The target was a protein adenylyltransferase from Methanobacteriaceae, or possibly one domain of it, and the binder was an antibody Fv.

Target sequence: MQVLDLIKEHEQEIKDKYSVTKIGVFGSYARGEEKESSDVDVLVEFDEATYHNFIELIFFLEKLLDKKVDLVTTTGLSPYMKPTVEKEVLWCE

Starting antibody: VH: QVQLVESGGGVVRPGRSLRLSCAASGFTVRDHIMNWVRQAPGKGLEWVAYISAGVGNKYYRDSVKGRFTISRDDSKNTLYLQMNSLRTEDTAVYYCARFADFNVNTGENLDGGSVWGLGTTVTVSS VL: DIVMTQSPLSLSVTPGEPASISCRSSQSVLRSAGINFLDWYLQKPGHSPQLLIYLASNRASGVPDRFSGSGSGTEYTLKISRVEAEDVGVYYCMQLYSSTPTFGQGTKLEIK

With each chain numbered sequentially, the site centred on a helical stretch presenting Y51, H52, F54, I55, E56, I58 and F59. Around it lay loop residues A49 and T50, a strand from V69 to T73, and helical K17, T75 and G76. All structures and effects on binding described here came from computation, and none was measured. Each mutant was built on and compared with the reference, the best design so far, initially the starting antibody.

Heavy-chain N105P with light-chain F37M sharply decreased predicted affinity. In CDR-H3, asparagine had hydrogen-bonded to target T73 and rested against T75, whereas proline, with no polar side chain, only grazed them. In CDR-L1, methionine kept the phenylalanine's contact with target Y51 but lost F54. Either loss could have been responsible.

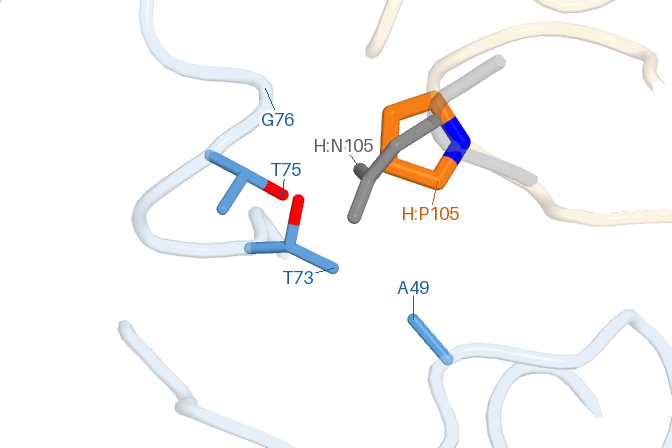
Heavy-chain N105P near target A49, T73 and T75, with the old side chain gray, the new one orange and target residues blue. Each close-up shows one of several predicted models, with close polar atoms joined by dashes; only those that persist from model to model count as bonds in the text.

Light-chain R31Y and A33Q, both in CDR-L1, together left predicted affinity essentially unchanged. Tyrosine retained the packing against target F54 and I58 and added hydrogen bonds to the backbone of V69 and L71, while glutamine bonded to T73. The contacts did not explain why this richer interface brought no gain, and the pair was not kept.

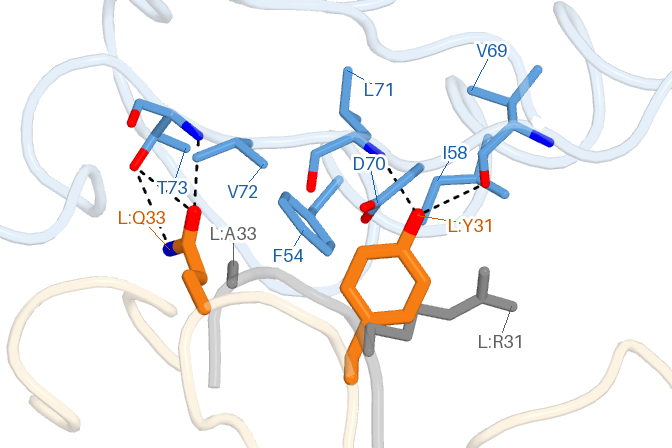
Light-chain R31Y and A33Q with target F54, I58 and V69 to T73.

Light-chain F37Y was predicted to impair binding. Both rings lay against target Y51 and F54, so no lost contact accounted for the result. The added hydroxyl may have been costly to bury among aromatic side chains without a hydrogen-bond partner on the target.

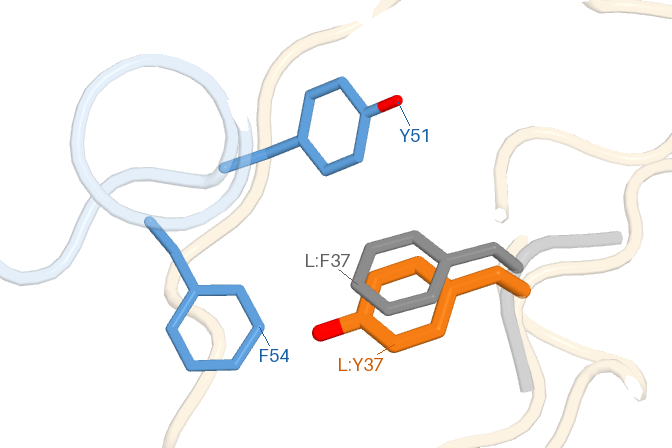
Light-chain F37Y beside target Y51 and F54.

With heavy-chain S52T and light-chain L96V, predicted affinity decreased. Threonine in CDR-H2 still touched target E56, and valine in CDR-L3 preserved the packing and backbone hydrogen bond to Y51. Nearby, heavy-chain I33 lost target Y51 while light-chain F37 gained I55. The β-branched side chains may have disturbed the local fit, but their effects could not be separated.

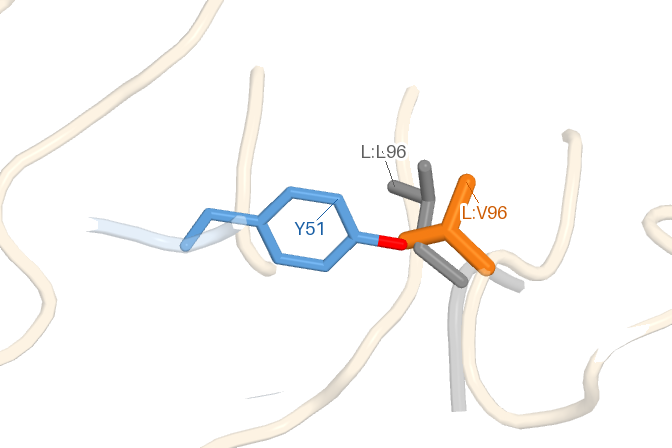
Light-chain L96V beside target Y51.

Combining heavy-chain F102L and N105Y in CDR-H3 was predicted to impair binding. Leucine kept the main-chain hydrogen bond to target Y51 but gave up the packing against it. Tyrosine, like asparagine, bonded to target T73, although it leaned on A49 in place of T75. Heavy-chain S52 and V104 also lost touch with target E56 and F54, respectively.

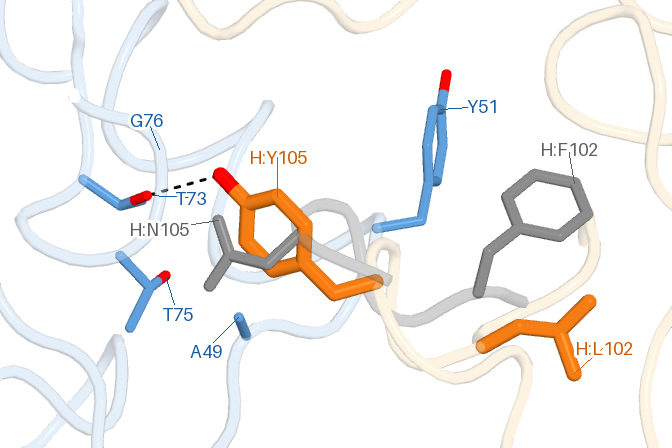
Heavy-chain F102L and N105Y with target A49, Y51, T73 and T75.

Heavy-chain F102L alone also decreased predicted affinity. Again the main-chain hydrogen bond to target Y51 survived and the packing disappeared, this time with no other contact changing. The broad phenylalanine ring therefore seemed to supply a fit that the smaller leucine could not.

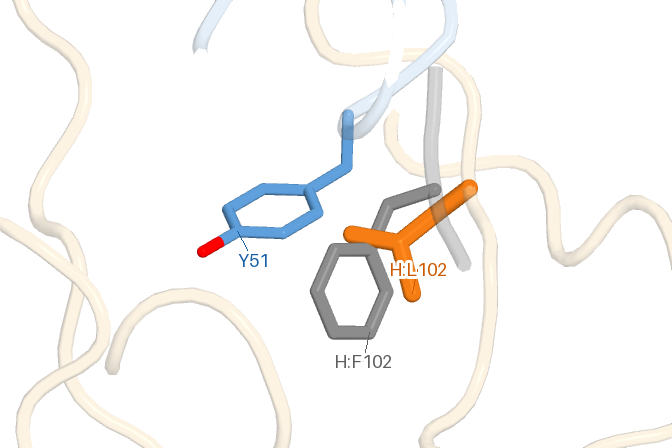
Heavy-chain F102L beside target Y51.

The mutant carrying heavy-chain S52R and light-chain Y97W had lower predicted affinity. Arginine extended the serine's contact with target E56 to F59, yet formed no salt bridge. Tryptophan, like the tyrosine before it, only skimmed the target. Heavy-chain I33 and V55 lost their packing against target Y51 and K17, respectively, suggesting that added bulk had displaced them.

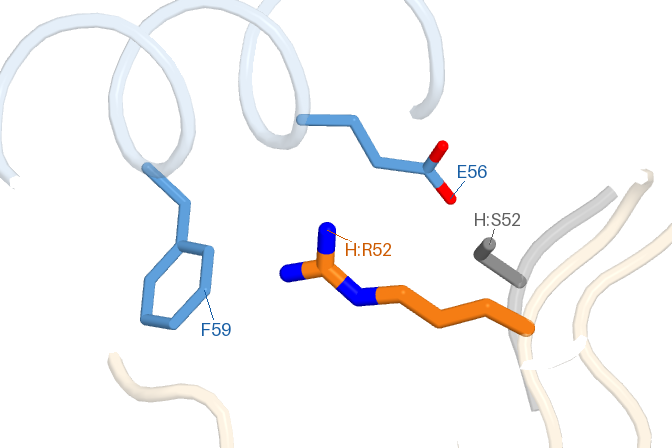
Heavy-chain S52R with target E56 and F59.

Light-chain L96R was predicted to improve binding, and this mutant became the reference. Arginine met target Y51 as leucine had, through packing and a backbone hydrogen bond. The gains lay elsewhere: the backbone of heavy-chain A53 bonded to target H52, and light-chain R31 and A33 settled against I55 and G76, respectively. The benefit may thus have come indirectly, from better seating of the surrounding loops.

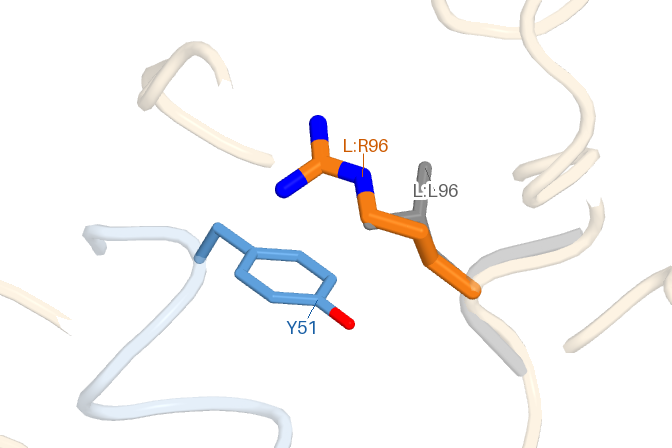
Light-chain L96R beside target Y51.

Light-chain S32I decreased predicted affinity. In the new reference, this CDR-L1 serine hydrogen-bonded to target D70. Isoleucine offered only a hydrocarbon surface, probably a poor exchange beside a carboxylate, and neighbouring light-chain R31 lost its contact with target I55.

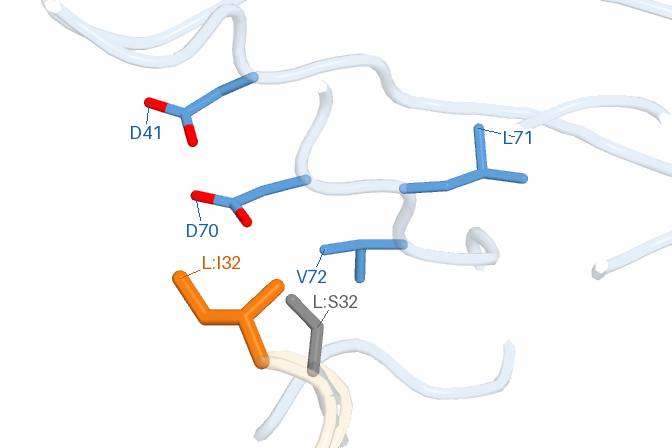
Light-chain S32I near target D41, D70, L71 and V72.

Heavy-chain I33L and Y59G together were predicted to impair binding. Leucine in CDR-H1 stayed on target H52 but traded Y51 for E56. Glycine in CDR-H2 removed the tyrosine's hydrogen bond to target E56 and its packing against F59, and the bond from heavy-chain Y50 to E56 vanished too. Depriving that carboxylate of partners was a plausible cause, though neither substitution was tested alone.

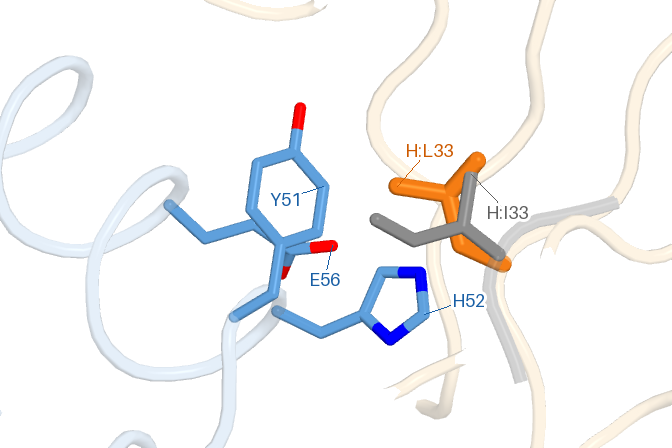
Heavy-chain I33L with target Y51, H52 and E56.

Light-chain F37R caused a large decrease in predicted affinity. Arginine reached target Y51 but not F54, as methionine had earlier, and the contacts of heavy-chain A53's backbone with H52 and light-chain A33 with G76 were lost. A flexible, charged side chain appeared ill suited to this aromatic patch.

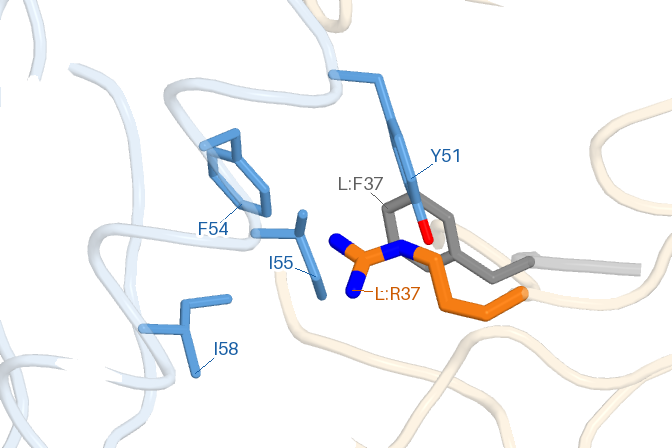
Light-chain F37R among target Y51, F54, I55 and I58.

Heavy-chain V104Y was predicted to impair binding. Tyrosine preserved this CDR-H3 residue's main-chain hydrogen bond to target A49 and its packing against A49 and F54. However, heavy-chain Y59 parted from target F59, and light-chain A33 from G76, so the larger ring may have been accommodated at the expense of other loops.

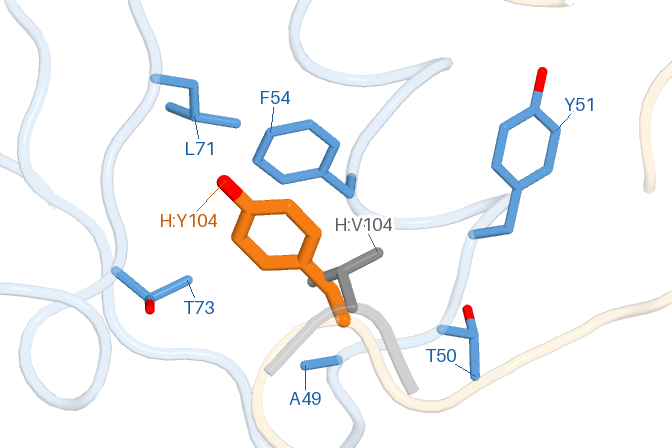
Heavy-chain V104Y near target A49, Y51, F54 and T73.

With light-chain A33Q alone, predicted affinity increased, and the substitution joined light-chain L96R in the reference. Alanine had simply rested on target G76. Glutamine kept that contact and hydrogen-bonded to both the backbone and side chain of T73, a likely benefit of its longer reach and amide group. Its earlier neutral showing might have reflected the accompanying light-chain R31Y or the absence of L96R.

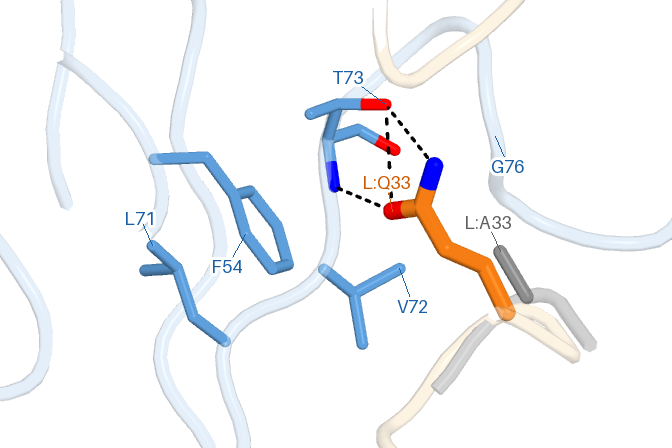
Light-chain A33Q near target L71, V72, T73 and G76.

Pairing heavy-chain Y50R with heavy-chain N105R decreased predicted affinity. In CDR-H2, a salt bridge replaced the tyrosine's hydrogen bond to target E56. In CDR-H3, arginine bonded to target T75 but abandoned T73, and heavy-chain A53 lost its backbone bond to H52. The new ion pair apparently did not offset these losses or the cost of desolvating the added charges.

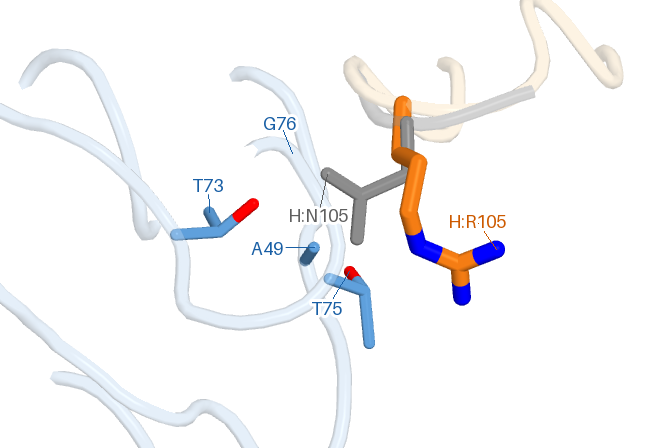
Heavy-chain N105R near target A49, T73, T75 and G76.

Heavy-chain D101E with light-chain I35L was predicted to improve binding, and both were retained. Aspartate in CDR-H3 had bonded to the backbone of target Y51, while the longer glutamate also reached the backbone of H52 and lay against T50 and Y51. A carboxylate generally suits the exposed amides at the start of a helix. Leucine in CDR-L1 maintained contact with target F54. Elsewhere, heavy-chain N57 gained a hydrogen bond to target E56, and light-chain S32 one to the backbone of L71. Neither substitution could be credited alone.

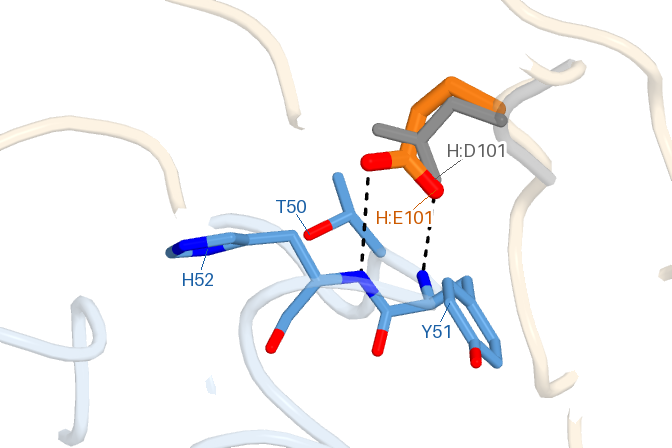
Heavy-chain D101E with target T50, Y51 and H52.

The best design overall carried heavy-chain D101E and light-chain A33Q, I35L and L96R. Its predicted affinity was far higher than that of the starting antibody, and its interface was modelled with confidence.

Final antibody: VH: QVQLVESGGGVVRPGRSLRLSCAASGFTVRDHIMNWVRQAPGKGLEWVAYISAGVGNKYYRDSVKGRFTISRDDSKNTLYLQMNSLRTEDTAVYYCARFAEFNVNTGENLDGGSVWGLGTTVTVSS VL: DIVMTQSPLSLSVTPGEPASISCRSSQSVLRSQGLNFLDWYLQKPGHSPQLLIYLASNRASGVPDRFSGSGSGTEYTLKISRVEAEDVGVYYCMQRYSSTPTFGQGTKLEIK

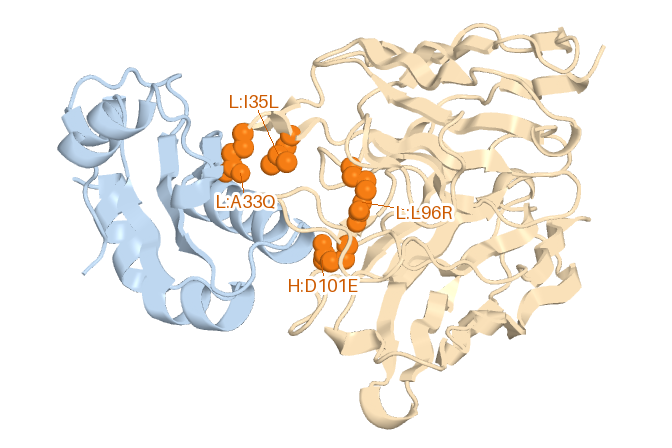
The whole final complex, with the target pale blue, the antibody pale orange and side chains that differ from the start as orange spheres.

The predictions favored close packing around target Y51 and F54, with phenylalanine at light-chain 37 and heavy-chain 102, a compact valine at heavy-chain 104 and arginine at light-chain 96. Glutamate at heavy-chain 101, facing the backbone of target Y51 and H52, was favored jointly with leucine at light-chain 35. Around this core, the preferred designs used neutral hydrogen-bonding groups: light-chain Q33 and heavy-chain N105 for target T73, light-chain S32 for the strand at D70 and L71, and heavy-chain Y50 and Y59 for E56, although those heavy-chain residues were varied only in double mutants. The predictions argued against a hydroxyl or charge at light-chain 37, loss of the ring at heavy-chain 102, added bulk at heavy-chain 104 and perhaps 52, and a hydrophobic side chain at light-chain 32.